The target is an RNA polymerase alpha subunit C-terminal domain-containing protein from Bacteroides fragilis, and the binder is a nanobody. Every structure here is computed, and every effect is read from how a structure prediction model scores the interface; nothing is measured.

Target: MTLEQADEDIPWLTVKLLSLNLLTELNLETRIKNCLRTLGIITVEDLLRYIKRGGGMRCLSGSRNFGAKSCKTLILELEKIGVMDSDGDSQLFKYIE

Starting design: QVQLVESGGGLVQAGGSLRLSCAASGSISSFNIMGWYRQAPGKERELVAAILSGGSTFYADSVKGRFTISRDNAKNTVYLQMNSLKPEDTAVYYCNFDRVSLLSGSLGSTDYWGKGTPVTVSS

Modelled complex:
């Protein structure tokens, strides 16, 4: 069962992207994964919710273990899979409450 | 191989309620999306509701406010509470568990389907 089987009410690509597990699917350092895990961030959905509620990607860089370089690394990996642009923005934010 | 068994369907009067259950034969922790679809005679199968591993839920417009999807990871079971049922809700309801991952940078998925549980809503 694939993306082609759903009615148009729910955008399947969006749902599948939001569901992805960042900790298993992205090539991230263990330190970065542990920081995300501590913040309760496991999936793309978790990350985008955290960013939206925190007023932007920079809310992550306030952590001692998650500086500006870690933010750039995370944005790069998310850009590779079509979740974010190079500025850290995403069309998926409109599906996050 | 994970097997999914739906239950809880049947005949109900309009305005009534039913609770569907989908029990998996093994752990559901590896699935990213768990959901319910339905297919009425002569129509294509449509998504009714989905719950993501992160907890977000999505509903078809036709069921919003009436249906609620939930899960119990300890029981490896997903539920669909259907309230204020209408004759147009008549269909065979299928559960679907989807394991979504990346393969060489592209989205891939492996999904499993139940055999379906019929729901008939009489006027």
């Amino acid at each position: 069962m694939t993306l082609e089987q759903a009615d148009e009410d729910i955008p399947w690509l969006t749902v599948k992207l939001l569901s992805l597990n960042l900790l298993t699917e992205l090539n991230l350092e263990t330190r970065i994964k542990n920081c995300l895990r501590t913040l309760g961030i496991i999936t793309v959905e978790d990350l985008l919710r955290y960013i939206k509620r925190g007023g932007g990607m920079r809310c992550l860089s306030g952590s001692r273990n998650f500086g500006a370089k870690s933010c750039k690394t995370l944005i790069l990996e998310l850009e590779k899979i079509g979740v974010m642009d190079s500025d850290g923005d995403s069309q998926l934010f409109k599906y996050i409450e | 191989q994970v097997q999914l068994v739906e239950s809880g369907g049947g005949l109900v009067q309009a305005g009534g309620s039913l609770r569907l259950s989908c029990a998996a034969s093994g752990s559901i922790s590896s699935f990213n999306i768990m959901g319910w679809y339905r297919q009425a005679p002569g129509k294509e199968r449509e998504l009714v509701a989905a719950i993501l591993s992160g907890g977000s839920t999505f509903y078809a417009d036709s069921v919003k406010g009436r249906f609620t999807i939930s899960r119990d990871n300890a029981k490896n079971t997903v539920y669909l509470q259907m309230n204020s049922l209408k004759p147009e809700d008549t269909a065979v309801y299928y559960c679907n568990f989807d394991r979504v991952s990346l393969l060489s940078g592209s989205l891939g998925s492996t999904d499993y389907w139940g055999k379906g549980t019929p729901v008939t809503v009489s006027s």

Residues are numbered sequentially along each chain, not by an antibody scheme.

How does the starting design sit in its predicted pose? Its three CDR loops cover a helical face of the target. In CDR1, the side chain of Asn32 hydrogen-bonds to the backbone of the target's Ser19, and Ile33 packs against Val15, Lys16 and Ser19. In CDR2, Leu52 lies on Val15, Leu18 and Ser19, Ser56 hydrogen-bonds to Glu45 and Arg49, and Phe58 rests on Ile10 and Val15. In CDR3, Val100 packs on Lys16, Leu102 settles among Leu20, Glu25 and Ile81, Leu107 covers Leu17 and Leu20, and Ser109 hydrogen-bonds to Lys16. One awkward spot is framework Asp61, whose negative charge lies near the target's Asp9.

## Candidate 1: position 96

Q: If the variant with glutamate in place of Asn96, in CDR3, were made, would it lose grip on the target?

A: No, its grip is predicted to tighten, and Glu96 carries forward in the new running best. Yet neither Asn96 nor Glu96 makes a steady contact with the target, so the contacts do not explain the gain.

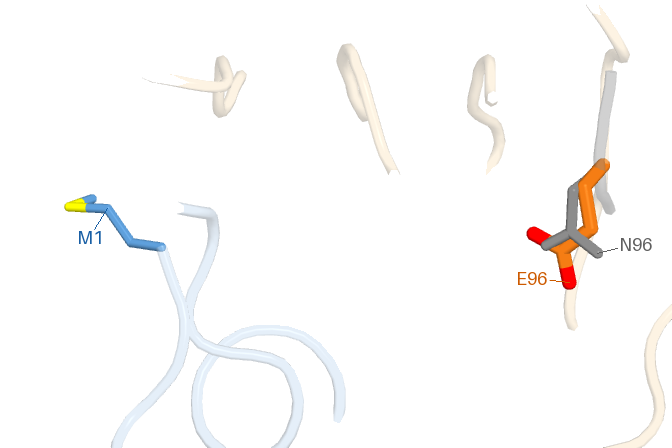
Glutamate in place of Asn96, with the old side chain gray, the new one orange and the target's Met1 blue. In every panel, a dashed line is a polar contact in that particular model; some don't hold up in repeat predictions, and the text doesn't count them.

## Candidate 2: positions 33, 52, 55 and 109

Q: Would a variant with threonine in place of Ile33, glutamine in place of Leu52, threonine in place of Gly55 and threonine in place of Ser109 bind the target weaker than the running best, or stronger?

A: Much weaker, most likely, so the running best stands. In it, Ile33 packs on Trp12, Val15, Lys16 and Ser19, Leu52 packs on Leu18, Ser19 and Glu45, Ser109 hydrogen-bonds to Lys16, and Gly55 only grazes Glu45. The variant's predicted placement is too uncertain to read new contacts. Polar side chains replacing nonpolar ones at 33 and 52 may be part of the cost, but the four substitutions cannot be separated.

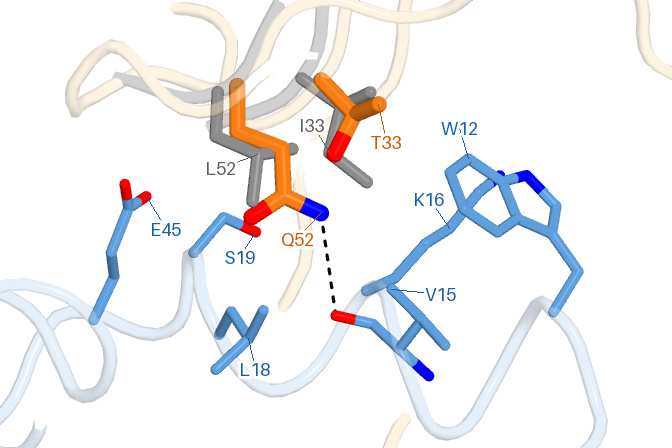
Glutamine in place of Leu52 and threonine in place of Ile33, near the target's Trp12, Val15, Lys16, Leu18, Ser19 and Glu45.

## Candidate 3: positions 55, 56, 98 and 102

Q: Does putting threonine in place of Gly55, arginine in place of Ser56, glycine in place of Asp98 and isoleucine in place of Leu102 make this binder a weaker binder of the target?

A: Yes, much weaker by prediction, and none of these substitutions is kept. The running best has Ser56 hydrogen-bonded to Glu45 and Arg49, while Leu102 packs on Leu20, Glu25 and Ile81 and its backbone hydrogen-bonds to Glu25. Gly55 and Asp98 make only slight contact, with Glu45 and Trp12. The model finds no trustworthy placement for the variant. Arginine is far bulkier than serine, which may hurt at 56, though the blame cannot be assigned.

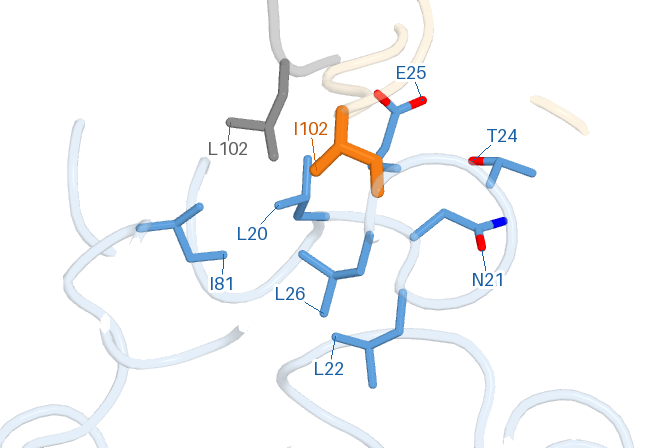
Isoleucine in place of Leu102, laid onto the earlier design's pose, near the target's Leu20, Asn21, Leu22, Thr24, Glu25, Leu26 and Ile81.

## Candidate 4: position 54

Q: What would you expect if alanine in place of Gly54, in CDR2, were applied to the binder and then tested against the target?

A: Expect roughly unchanged binding; the running best stays as it is. Gly54 lightly touches Thr43, Glu45, Asp46 and Arg49, while Ala54 packs on Glu45. Alanine adds only a small methyl group, which probably explains why so little changes.

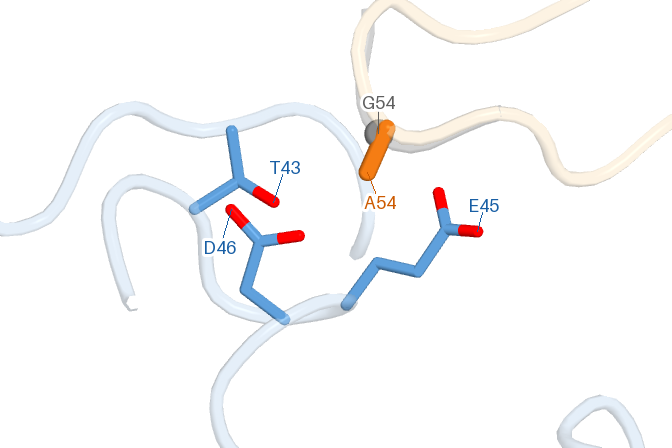
Alanine in place of Gly54, near the target's Thr43, Glu45 and Asp46.

## Candidate 5: positions 32, 53, 55 and 102

Q: Could you be kind and say whether, after arginine replaces Asn32, alanine replaces Ser53, leucine replaces Gly55 and valine replaces Leu102, the binder attaches to the target better than before?

A: No, it is predicted to attach far less well, and the running best is unchanged. At stake are Asn32's side-chain hydrogen bond to the backbone of Ser19 and Leu102's packing on Leu20, Glu25 and Ile81. Ser53 and Gly55 contribute only light touches, to Ser19 and Thr43 and to Glu45. With no dependable pose for the variant, the contacts cannot say which substitution does the damage.

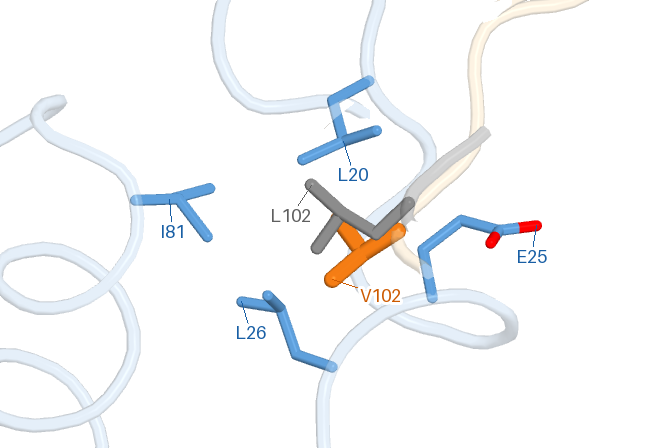
Valine in place of Leu102, near the target's Leu20, Glu25, Leu26 and Ile81.

## Candidate 6: positions 57 and 101

Q: If the variant with alanine in place of Thr57 and tyrosine in place of Ser101 were made, would it lose grip on the target?

A: No, its grip is expected to tighten, and both substitutions join the running best. The contacts offer little explanation. Position 57, in CDR2, has no steady contact before or after; position 101, in CDR3, skims Leu20 and Glu25 either way. Leu107 even gives up its packing on Leu20. The gain belongs to the pair, not to either one.

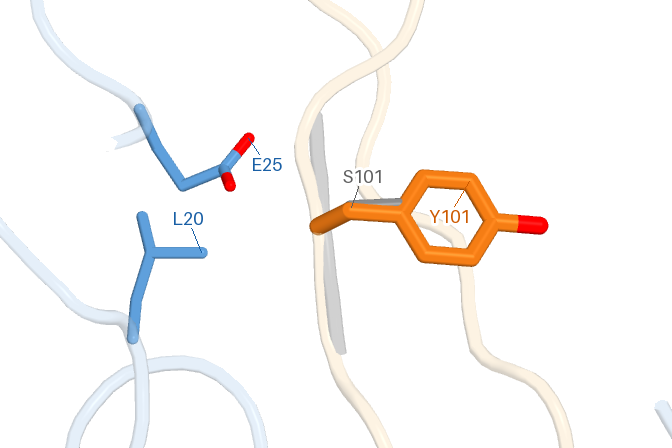
Tyrosine in place of Ser101, near the target's Leu20 and Glu25.

## Candidate 7: positions 50 and 107

Q: Would a variant with leucine in place of Ala50 and valine in place of Leu107 bind the target weaker than the running best, or stronger?

A: Probably neither; the two are predicted to be roughly equal, and the running best stays. In CDR2, Ala50 brushes Trp12, whereas Leu50 brushes Val15. In CDR3, Leu107 packs on Lys16 and Leu17, and Val107 keeps both and adds Leu13. Phe58 loses its packing on Val15. Both exchanges swap one nonpolar side chain for another, which may be why the balance holds.

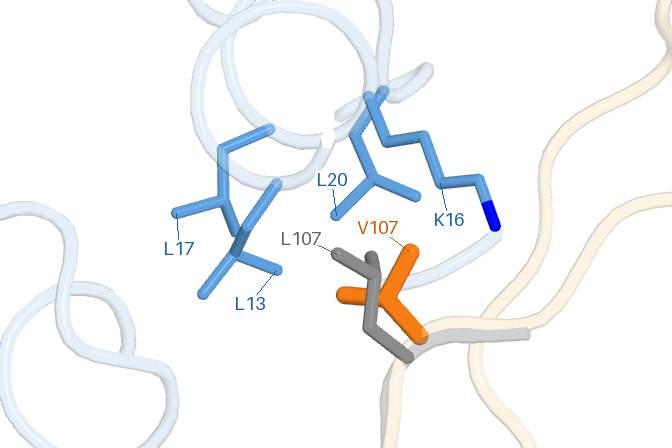
Valine in place of Leu107, near the target's Leu13, Lys16, Leu17 and Leu20.

## Candidate 8: positions 32 and 54

Q: Does putting threonine in place of Asn32 and aspartate in place of Gly54 make this binder a weaker binder of the target?

A: Yes, much weaker by prediction, so neither is carried forward. Thr32 has no steady contact, so Asn32's hydrogen bond to the backbone of Ser19 is gone. Gly54's backbone hydrogen bonds to Glu45 and Arg49 give way to an Asp54 salt bridge with Arg49, and Ser56 loses its backbone bond to Glu45 and its side-chain bond to Arg49. New packing of Phe31 on Ile42 and Phe58 on Leu18 does not make up for it. Asp54 also sits near the acidic Glu45 and Asp46, and that repulsion may contribute.

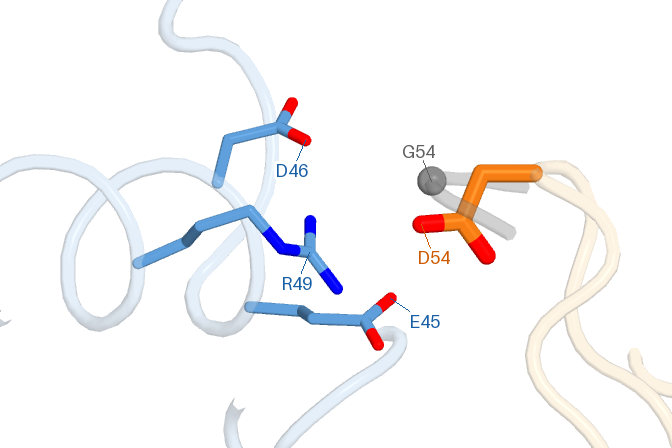
Aspartate in place of Gly54, near the target's Glu45, Asp46 and Arg49.

## Candidate 9: position 56

Q: What would you expect if threonine in place of Ser56 were applied to the binder and then tested against the target?

A: Expect weaker binding, likely; serine stays in the running best. Ser56 hydrogen-bonds to Glu45 through its backbone, and to Glu45 and Arg49 through its side chain. Thr56 instead hydrogen-bonds to Glu25, because the whole binder is modelled in a different pose. Threonine keeps serine's hydroxyl, so side-chain chemistry alone does not explain the shift.

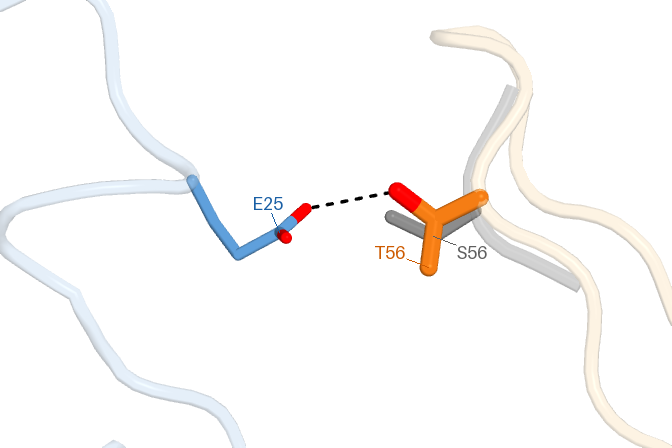
Threonine in place of Ser56, with the old binder laid onto the new pose, near the target's Glu25.

## Candidate 10: positions 50, 54, 55 and 98

Q: Could you be kind and say whether, after glycine replaces Ala50, valine replaces Gly54, tyrosine replaces Gly55 and proline replaces Asp98, the binder attaches to the target better than before?

A: No, it is predicted to attach far less well, and the running best remains. There, Gly54's backbone hydrogen-bonds to Glu45 and Arg49, Gly55 skirts Glu45, and Ala50 and Asp98 lightly touch Trp12 and Met1. The variant's pose is too doubtful to interpret. Added bulk at the two glycines may be hard to accommodate so close to Glu45, but the combination hides each share.

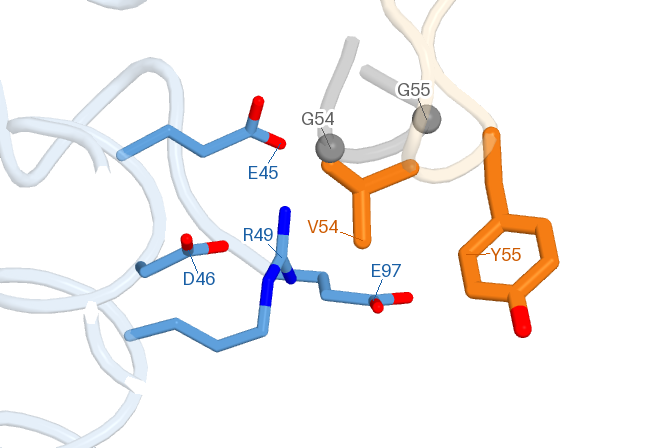
Valine in place of Gly54 and tyrosine in place of Gly55, near the target's Glu45, Asp46, Arg49 and Glu97.

## Candidate 11: position 53

Q: If the variant with histidine in place of Ser53, in CDR2, were made, would it lose grip on the target?

A: No, its grip is predicted to stay about the same, and the running best keeps serine. Ser53 only grazes Thr43 and Glu45; His53 grazes those and Ile42. Elsewhere, Leu47 gains packing on Leu3. Contact at position 53 is slight with either side chain, which fits the small effect.

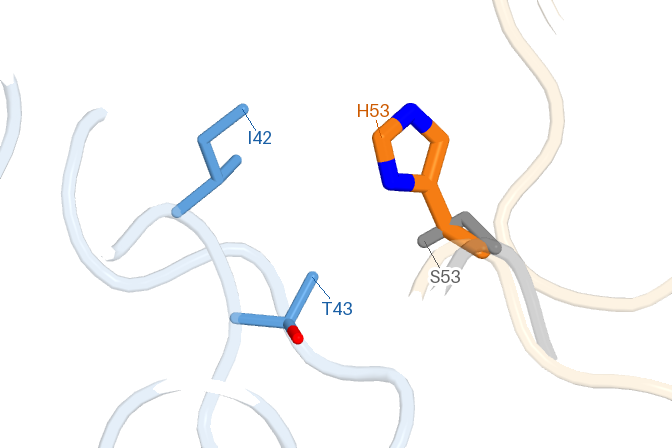
Histidine in place of Ser53, near the target's Ile42 and Thr43.

## Candidate 12: positions 50, 52, 56 and 109

Q: Would a variant with serine in place of Ala50, arginine in place of Leu52, threonine in place of Ser56 and glycine in place of Ser109 bind the target weaker than the running best, or stronger?

A: Weaker, most likely, so nothing is carried forward. Arg52 gains a salt bridge with Glu45 and packs on Val15, but Leu52's packing on Leu18 is lost. Thr56 keeps a hydrogen bond to Glu45 but not to Arg49. Ser50 loses Ala50's light touch on Trp12. Gly109, having no side chain, cannot replace Ser109's hydrogen bond to Lys16, a likely part of the cost. The pose also shifts: Phe58 trades Val15 for Ala6 and Asp7, Asp98 packs on Trp12, and Gly54 loses its backbone bond to Glu45.

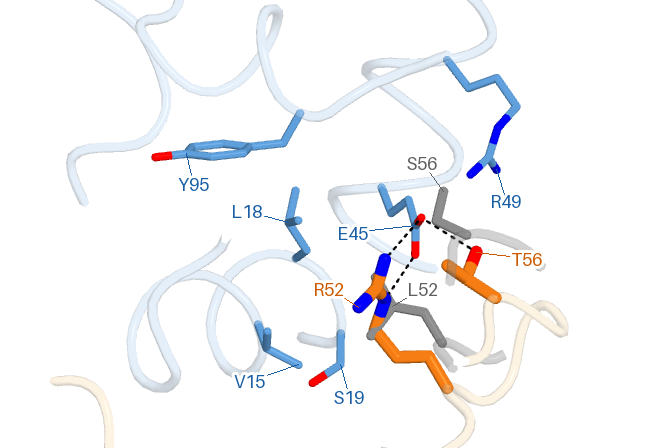
Arginine in place of Leu52 and threonine in place of Ser56, near the target's Val15, Leu18, Ser19, Glu45, Arg49 and Tyr95.

## Candidate 13: positions 31, 56, 96 and 98

Q: Does putting tryptophan in place of Phe31, threonine in place of Ser56, asparagine in place of Glu96 and glutamate in place of Asp98 make this binder a weaker binder of the target?

A: No, a stronger one by prediction, and all four enter the running best. Asp98 only skims Met1, while Glu98 forms a salt bridge with Lys16, an attraction of opposite charges that may help. Thr56 keeps the hydrogen bonds to Glu45 and Arg49 and also packs on Glu45, and Gly55's backbone gains a bond to Glu45. Leu107 loses its packing on Lys16. Trp31, like Phe31, has no steady contact, and the restored Asn96 merely brushes Met1. The gain belongs to the set.

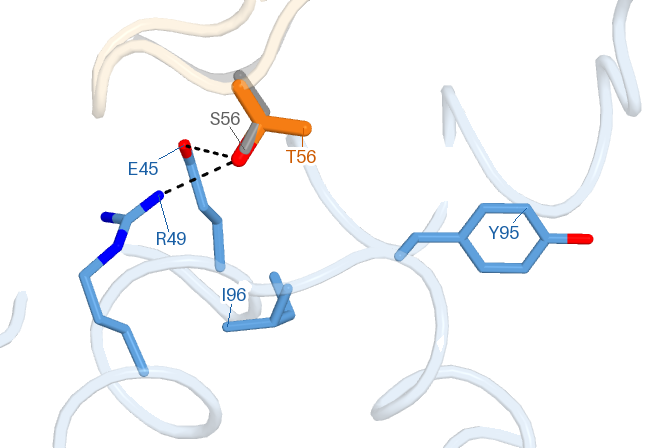
Threonine in place of Ser56, near the target's Glu45, Arg49, Tyr95 and Ile96.

## Candidate 14: positions 52, 58, 102 and 111

Q: What would you expect if tyrosine in place of Leu52, valine in place of Phe58, tyrosine in place of Leu102 and glutamine in place of Asp111 were applied to the binder and then tested against the target?

A: Expect much weaker binding, likely; the running best holds. Its Leu52 packs on Leu18, Ser19 and Glu45, Phe58 on Val15, and Leu102 on Leu20, Glu25 and Ile81. Asp111 just reaches Met1 and Thr2. No reliable pose emerges for the variant. Valine is smaller than phenylalanine and may cover Val15 less well, but the substitutions are not isolated.

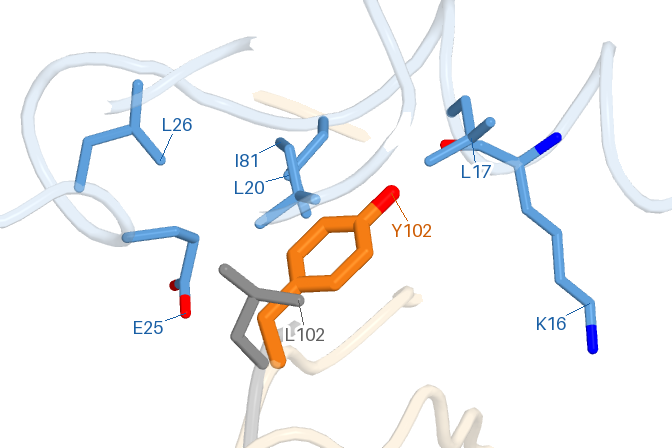
Tyrosine in place of Leu102, laid onto the earlier design's pose, near the target's Lys16, Leu17, Leu20, Glu25, Leu26 and Ile81.

## Candidate 15: positions 100 and 101

Q: Could you be kind and say whether, after tryptophan replaces Val100 and isoleucine replaces Tyr101, the binder attaches to the target better than before?

A: No, it is predicted to attach far less well, and the running best is kept. Val100 packs on Lys16, and Tyr101 lightly meets Leu20 and Glu25. The variant's placement is not settled enough to show what replaces them. Tryptophan is much larger than valine and may not fit, though the change at 101 could matter too.

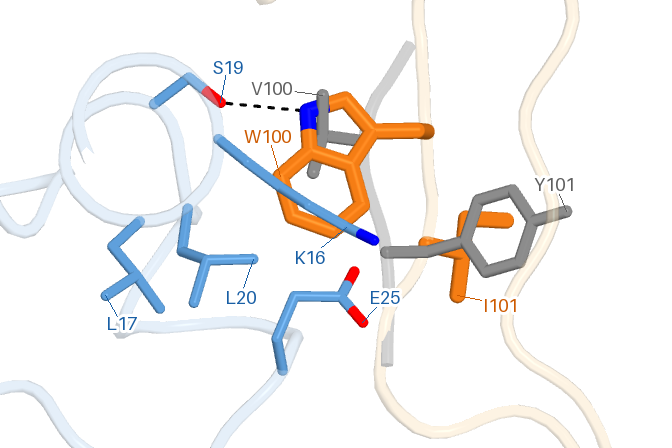
Tryptophan in place of Val100 and isoleucine in place of Tyr101, near the target's Lys16, Leu17, Ser19, Leu20 and Glu25.

## Candidate 16: position 100

Q: If the variant with lysine in place of Val100 were made, would it lose grip on the target?

A: Yes, its grip is predicted to loosen greatly, and valine stays. Val100 packs on the target's Lys16, and the model cannot place the variant with confidence. Here the substitution stands alone, so the loss is its own. Lysine is longer than valine and positively charged, a poor match beside another lysine, which is a likely reason.

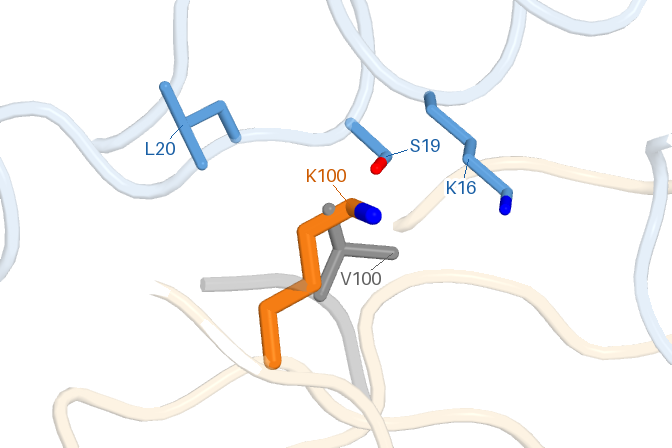
Lysine in place of Val100, laid onto the earlier design's pose, near the target's Lys16, Ser19 and Leu20.

## The final design

Final design: QVQLVESGGGLVQAGGSLRLSCAASGSISSWNIMGWYRQAPGKERELVAAILSGGTAFYADSVKGRFTISRDNAKNTVYLQMNSLKPEDTAVYYCNFERVYLLSGSLGSTDYWGKGTPVTVSS

The overall best is the running best from candidate 13. It differs from the start by Trp31, Thr56, Ala57, Glu98 and Tyr101, and is predicted to bind much more strongly. Its modelled interface is confident.

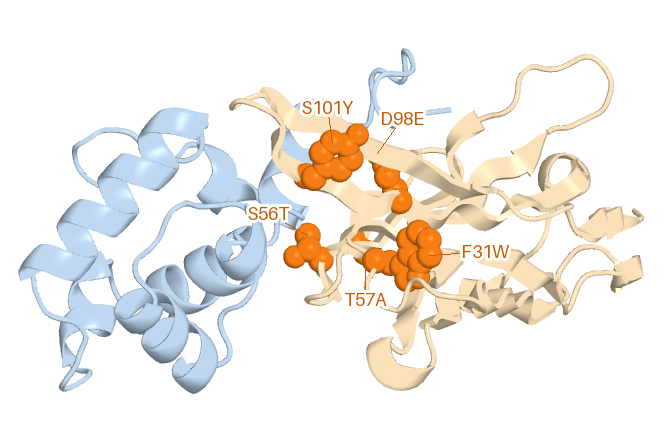
The whole final complex, with the target pale blue, the binder pale orange and the side chains that differ from the start as orange spheres.

## What this target wants from a binder

Which positions carry the predicted interface? In CDR3, the clearest is 100: the predictions favor a compact, nonpolar valine on Lys16, and lysine alone is costly there. Leucine at 102 fills the spot by Leu20, Glu25 and Ile81; isoleucine, valine and tyrosine all appear in much weaker variants, though never alone. Serine at 109 suits Lys16, and a negative charge at 98 may suit it too, with the same caution about combinations.

In CDR1 and CDR2, the predictions favor asparagine at 32 for Ser19's backbone, and nonpolar side chains at 33, 52 and 58 over the helix bearing Val15 and Leu18. Near Glu45 and Arg49, position 56 wants a small hydroxyl side chain, but threonine depends on its surroundings: weaker alone, yet part of a stronger set. Position 54 tolerates alanine, while aspartate and valine there occur only in much weaker combinations. Gly55 is best left alone, since every variant that changes it fares much worse, always alongside other changes.

What should be avoided? Chiefly, positive charge at 100, and probably polar replacements at the nonpolar positions or extra acid near Glu45 and Asp46. And some predicted gains, such as those involving 57, 96 and 101, have no clear explanation in the contacts, so they make poor general rules.